# Nanobody variants against a molybdopterin synthase sulfur carrier subunit

The target is the molybdopterin synthase sulfur carrier subunit from Candidatus Marsarchaeota.

Target sequence: MSVEVKGLGWLKNYLGEGKTIKINGRVKLIELITDLFNEKKEAISRIIKDGKISQSVIILLNGSDARLYNDAQTEITDGDQITIIPVVHGG

Starting nanobody, numbered sequentially along its chain: EVQLVESGGGLVQPGGSLTLSCAASGFTDGINMIAWYRQAPGKKRELVAVIENSGDTDYMKSVKGRFTISRDNAKNSVYLQMNSLRAEDTAVYYCAAITLGLRVLYWGQGTLVTVSS

The predicted pose of the binder on its target:
């Protein structure tokens, strides 16, 4: 099982043109993000804050905003495409 | 009211070109990014190209070098130039936009691109 993760903006420094991540069954978005950035805790804190998707990003799951499903607890399955988009409010 | 209107879809032979247009209106908060997605029958919707407010662009691997996304801020429009089209590019193409303020995702109705000899 695998998922594709693409990051825009500053996330390209971590993800390049994107990564294919192997998963074991169903995982939650927060688990995927934590595992993907395990060595870069500063990056994780910009994406996940207090168990929720940070206000500094939008995460699209197959083109849909993950906040509208189960936020950081949204389940990820085989073949899903995740896009992480940095946003700046007011800027 | 917020609207995204795609146009430019059609039937084209392999190796041909099409330009898709996405006209955005009603975005009082401004636009953070505009993207093109596509969905072929029986497949999940996939990101094709994106242009951020900064002008930064990104593409899915299979279209890189063949497709170009561009923006005309005066017309509040985004374009997808599709060159060297292949049968695998056949899909309904959707324009999507994320607003700056409320960060709401909006979708257009889609435009069909058929690549067939």
């Amino acid at each position: 099982m695998s998922v594709e993760v693409k990051g825009l903006g500053w996330l390209k420094n971590y993800l390049g043109e994107g990564k294919t991540i192997k998963i074991n069954g169903r995982v939650k978005l927060i688990e995927l993000i934590t595992d993907l950035f395990n060595e870069k805790k500063e990056a994780i804190s910009r994406i996940i804050k207090d168990g929720k998707i940070s206000q500094s990003v939008i995460i699209l799951l197959n083109g849909s905003d993950a906040r509208l499903y189960n936020d950081a607890q949204t389940e990820i399955t085989d073949g899903d495409q995740i896009t992480i988009i940095p946003v700046v409010h007011g800027g | 009211e917020v609207q995204l209107v795609e146009s430019g879809g059609g039937l084209v032979q392999p190796g041909g070109s099409l330009t898709l247009s996405c006209a955005a209106s009603g975005f009082t908060d401004g636009i953070n990014m505009i993207a093109w997605y596509r969905q072929a029958p029986g497949k999940k919707r996939e990101l094709v190209a994106v242009i951020e407010n900064s002008g930064d662009t990104d593409y899915m691997k299979s279209v890189k070098g063949r497709f170009t996304i561009s923006r005309d801020n005066a017309k509040n429009s985004v374009y997808l130039q599709m060159n060297s089209l292949r049968a695998e590019d056949t899909a309904v193409y959707y324009c999507a936009a994320i607003t700056l303020g409320l960060r709401v995702l909006y979708w257009g109705q889609g435009t069909l691109v058929t690549v067939s000899s």

All structures and binding effects here come from computation rather than measurement.

## CDR3 and CDR1

Trial 1. Does swapping the binder's Gly101 to Gln and Arg103 to Leu raise binding?

Prediction: It doesn't; binding is flat, so the starting design remains the baseline. Leu103 keeps the contacts with target Ile58 and Val87. It removes a positive charge near target Arg67 but gives up a hydrogen bond to the target's Gln55 backbone, effects that may cancel. Gln101 only grazes the target's tail.

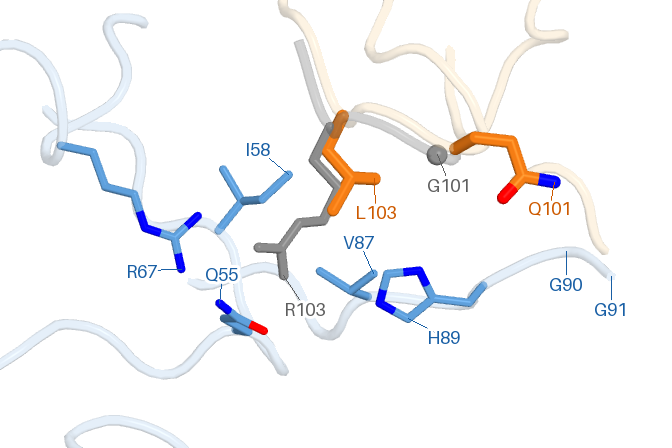
Arg103 to Leu and Gly101 to Gln near target Gln55, Ile58, Arg67 and Val87, with old side chains gray, new ones orange and target residues blue. In every panel, a dashed line is a polar contact in that particular model; the description keeps to bonds found in a majority of the models.

Trial 2. What would you expect Thr99 to Ser to do to binding?

Prediction: Probably weaken it greatly. The variant has no reliable modelled placement. Thr99 makes no lasting target contact, so the contacts don't explain why losing its methyl group matters.

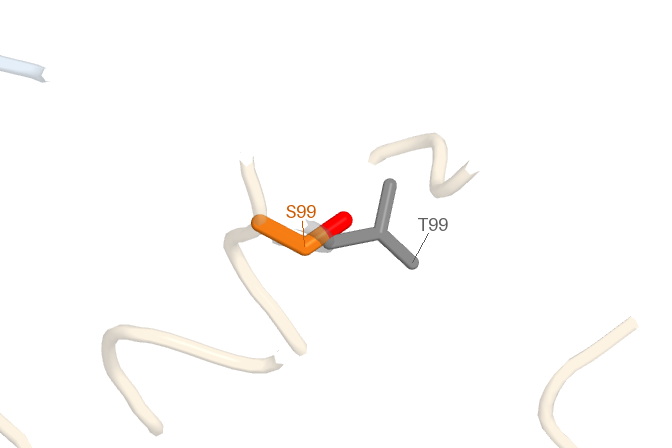
Thr99 to Ser, with the variant overlaid on the earlier design's pose.

Trial 3. Is binding worse or better with Asn32 to Met in CDR1?

Prediction: Neither; it is about unchanged. Both side chains rest against target Val87, and the greasier methionine brings no evident benefit.

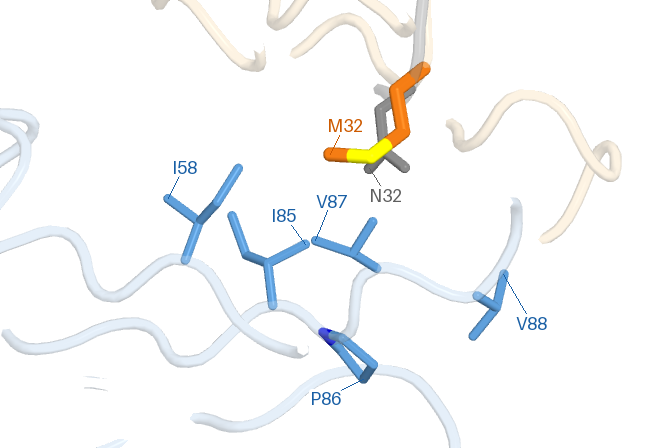
Asn32 to Met near target Ile85, Val87 and Val88.

Trial 4. Is the Arg103 to Asn variant worth pursuing?

Prediction: Yes, it binds better and becomes the baseline. Asn103 lets go of target Gln55 but still lies against Ile58 and Val87. Relief of repulsion from target Arg67 may help here, although trial 1 also removed that charge without a gain.

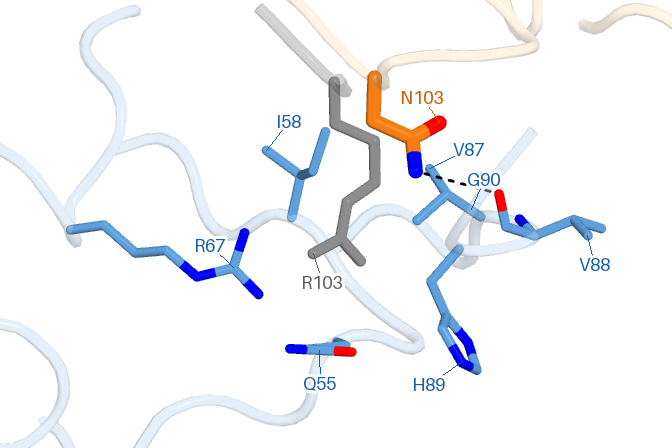
Arg103 to Asn near target Gln55, Ile58, Arg67 and Val87.

## Across the CDR loops

Trial 5. Does binding rise after Tyr59 to Val in CDR2 and Leu105 to Tyr in CDR3?

Prediction: No, it falls sharply. Both original residues only brush the target, whereas Val59 forms a backbone hydrogen bond with target Lys6 and Tyr105 bonds to target Asp65. But the binder shifts, and its framework Lys44 loses both a salt bridge with target Asp80 and a hydrogen bond to the Asp78 backbone. These losses may outweigh the new bonds; neither swap can be blamed alone.

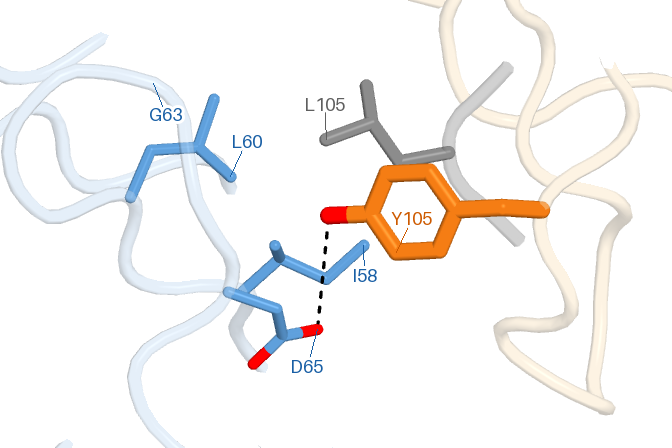
Leu105 to Tyr near target Ile58, Leu60, Gly63 and Asp65.

Trial 6. What, if anything, should Asn32 to Asp do to binding?

Prediction: Probably weaken it. Asp32 leaves target Val87 and only skims His89, while binder Ile98 loses contact with target Ile58. Since neutral Asn and Met both serve, a charge probably suits this nonpolar patch poorly.

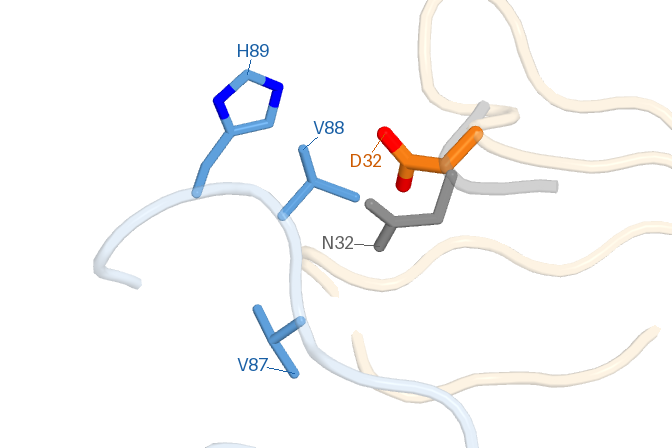
Asn32 to Asp near target Val87, Val88 and His89.

Trial 7. Is binding worse or better with Leu105 to Val?

Prediction: Worse. Leucine lightly touches target Leu60 and Gly63, and valine just as lightly touches Ile58 and Leu60. Elsewhere, binder Asn32 leaves target Val87 and binder Leu47 loses its backbone bond to target Gln81, so the shorter side chain may change how the nanobody sits.

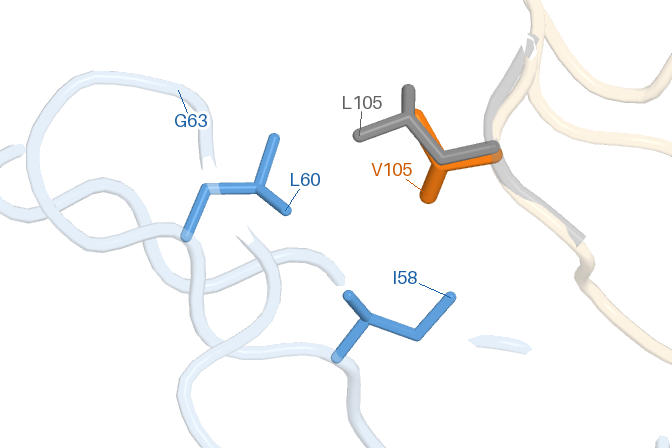
Leu105 to Val near target Ile58, Leu60 and Gly63.

Trial 8. Is Thr99 to Ser worth pursuing now that the baseline carries Asn103?

Prediction: No, it binds worse. Neither residue keeps a hold on the target. Contacts move elsewhere, with binder Lys61 reaching target Gly18 and binder Asn32 leaving target Val87, which suggests an indirect effect through loop shape.

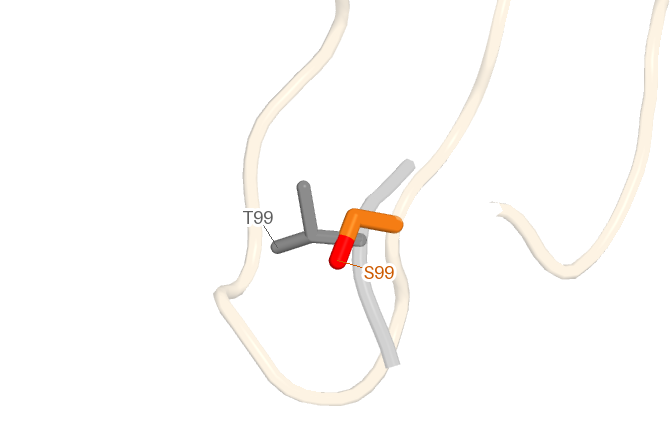
Thr99 to Ser in the binder.

Trial 9. Does binding rise after Asn103 to Pro?

Prediction: No, it stays flat, and Asn103 is kept. Proline covers the same target residues, Ile58 and Val87, so asparagine's amide appears dispensable.

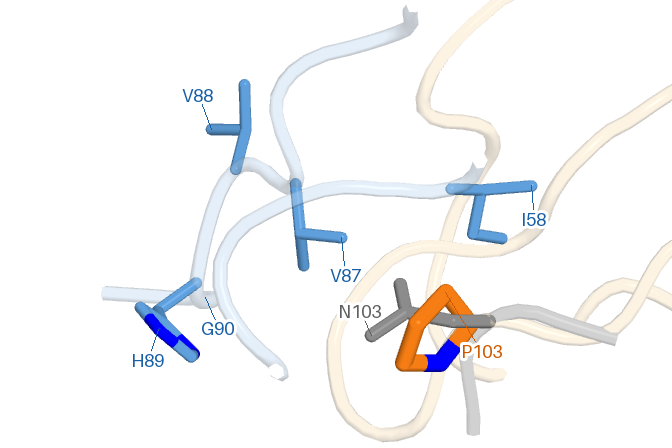
Asn103 to Pro near target Ile58, Val87 and Val88.

## CDR2 and the target's lysines

Trial 10. Does Asp58 to Gln raise binding?

Prediction: It doesn't; it lowers it greatly. Binder Asp58 forms salt bridges with target Lys6 and Lys12 and sits against Leu8. With glutamine, no dependable bound arrangement emerges, probably because a neutral amide cannot replace the negative charge that pairs with both lysines.

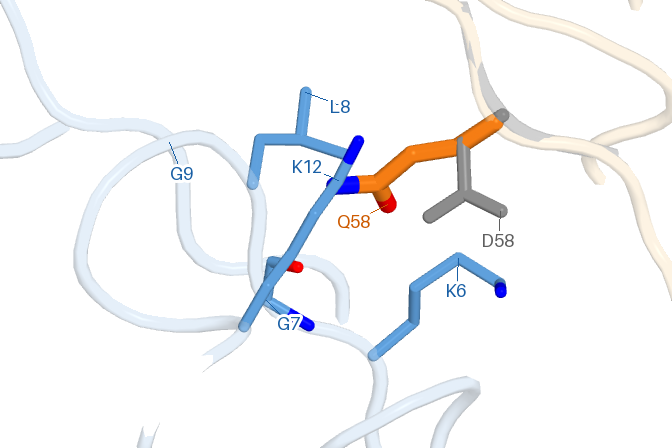
Asp58 to Gln, overlaid on the earlier design's pose, near target Lys6, Leu8 and Lys12.

Trial 11. What would you expect from Tyr59 to His together with Asn103 to Asp?

Prediction: Probably much weaker binding. In the baseline, Tyr59 grazes target Lys6 and Asn103 lies on target Ile58 and Val87; the variant cannot be placed with confidence. A carboxylate against those nonpolar residues could be costly, but the two swaps are not separated.

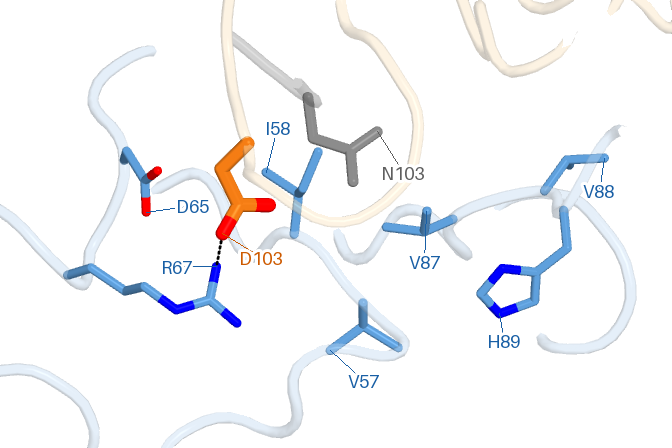
Asn103 to Asp near target Ile58, Asp65, Arg67 and Val87.

Trial 12. Is binding worse or better with Tyr59 to Ile?

Prediction: Worse. The faint touch on target Lys6 disappears, which seems too little to explain the drop. Tyrosine may help support the shape of CDR2.

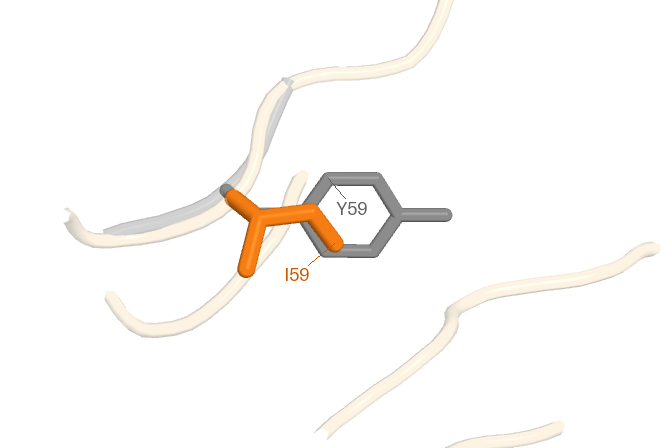
Tyr59 to Ile in the binder.

## CDR3 near the target's tail and Arg67

Trial 13. Is the Gly101 to Arg variant worth pursuing?

Prediction: Yes, it binds better, and Arg101 joins Asn103 in the baseline. Glycine brushes target Gly90 and Gly91, and arginine only brushes Val88 and Gly91. Target Lys12 also switches its salt bridge from binder Asp58 to Glu52. These contacts don't clearly account for the gain.

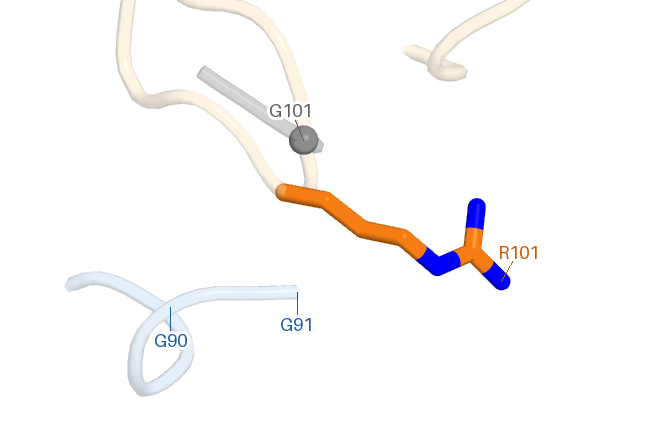
Gly101 to Arg near target Gly90 and Gly91.

Trial 14. Does binding rise after Thr99 to Ser combined with Asn103 to Arg?

Prediction: Yes, it rises, and both swaps enter the baseline. Position 103 stays on target Ile58 but trades contacts with Val87 and Val88 for hydrogen bonds to the backbone of target Gln55 and Val57. These may outweigh the nearby like charge of target Arg67. Ser99 still has no lasting target contact.

Earlier, serine was predicted to trail threonine at 99, and arginine to trail asparagine at 103. Their value therefore seems to depend on each other or on Arg101, and neither earns the credit alone.

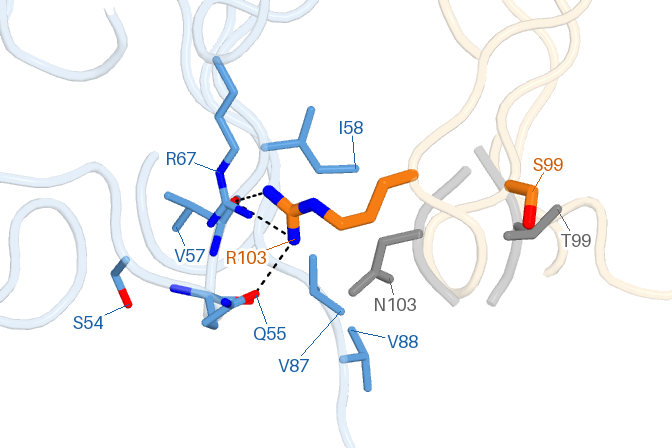
Asn103 to Arg and Thr99 to Ser, with target Gln55, Val57, Ile58 and Arg67.

Trial 15. Does Arg103 to Tyr raise binding?

Prediction: It doesn't; it lowers it greatly. Tyrosine keeps the contacts with target Val57 and Ile58, leans on Asp65 and bonds to Arg67, but loses the Gln55 backbone bond. Binder Met33, Lys44 and Asp58 also lose contacts, so fitting the ring may disturb the wider interface.

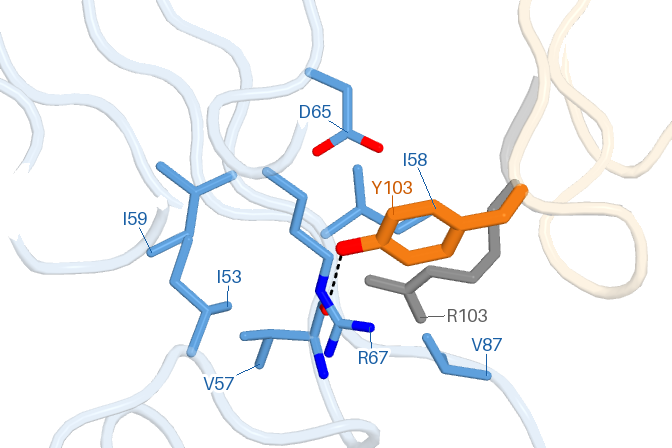
Arg103 to Tyr near target Val57, Ile58, Asp65 and Arg67.

## CDR2 and the base of CDR3

Trial 16. What, if anything, would Thr57 to Glu do to binding?

Prediction: Probably nothing, and Thr57 stays. Either residue only skims target Lys12, and the added negative charge forms no salt bridge with it.

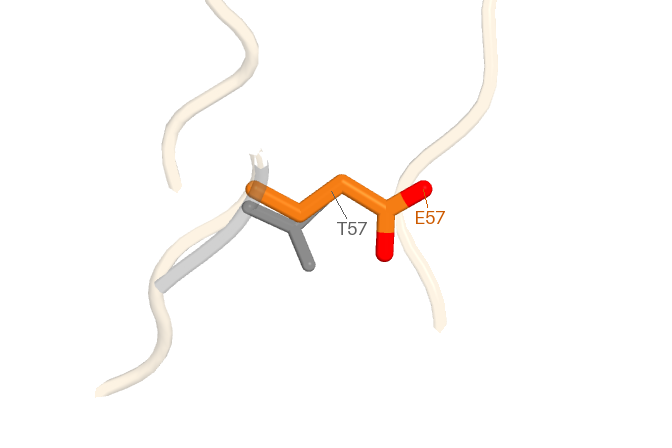
Thr57 to Glu in the binder.

Trial 17. Is binding worse or better with Val50 to Thr and Leu105 to Phe?

Prediction: Far worse. The more polar Thr50 loses valine's contact with target Leu8. Phe105 keeps target Leu60 and adds Ile58, but binder Trp107 leaves target Gly63. Lost nonpolar contact, added bulk or both could be responsible.

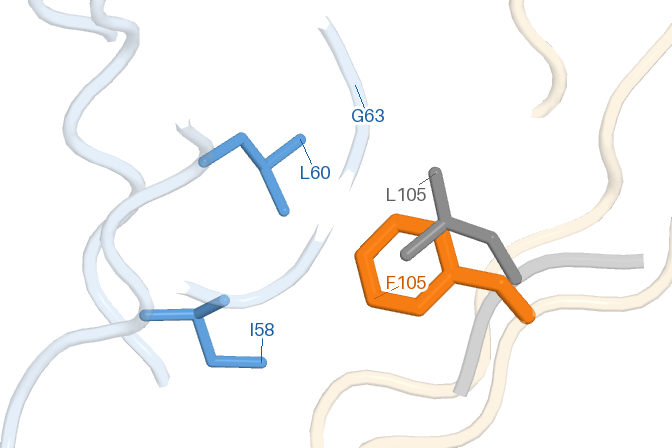
Leu105 to Phe near target Ile58, Leu60 and Gly63.

## The whole interface

The best design is that of trial 14, predicted to bind far better than the start. It differs from the start only by Thr99 to Ser and Gly101 to Arg, since position 103 returns to arginine.

Final sequence: EVQLVESGGGLVQPGGSLTLSCAASGFTDGINMIAWYRQAPGKKRELVAVIENSGDTDYMKSVKGRFTISRDNAKNSVYLQMNSLRAEDTAVYYCAAISLRLRVLYWGQGTLVTVSS

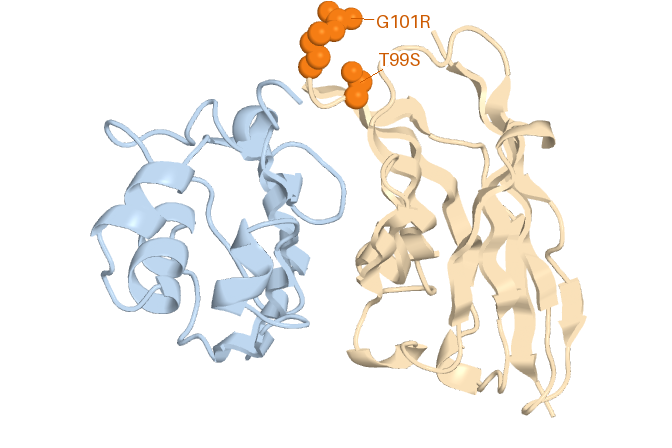
The final complex, with the target pale blue, the binder pale orange and the side chains that differ from the start as orange spheres.

The predictions favor a binder that pairs charges around nonpolar contacts. Binder position 58 calls for a negative side chain to meet target Lys6 and Lys12. Binder Lys44 and Lys64 pair with target Asp80 and Glu17, respectively, though neither is varied here. Binder Met33, Val50, Leu100 and Leu105 cover the target's Leu8, Ile85, Val87 and Leu60, while the framework's Tyr37 and Trp107 rest on target Gly63.

In CDR3, the favored combination is Ser99, Arg101 and Arg103, the last donating hydrogen bonds to the target backbone. The predictions also favor keeping tyrosine at 59, leucine at 105 and a neutral residue at 32. They argue against removing the charge at 58, placing tyrosine at 103, or using Ser99 without the accompanying arginines. A new local contact is a poor guide when established contacts elsewhere are lost with it.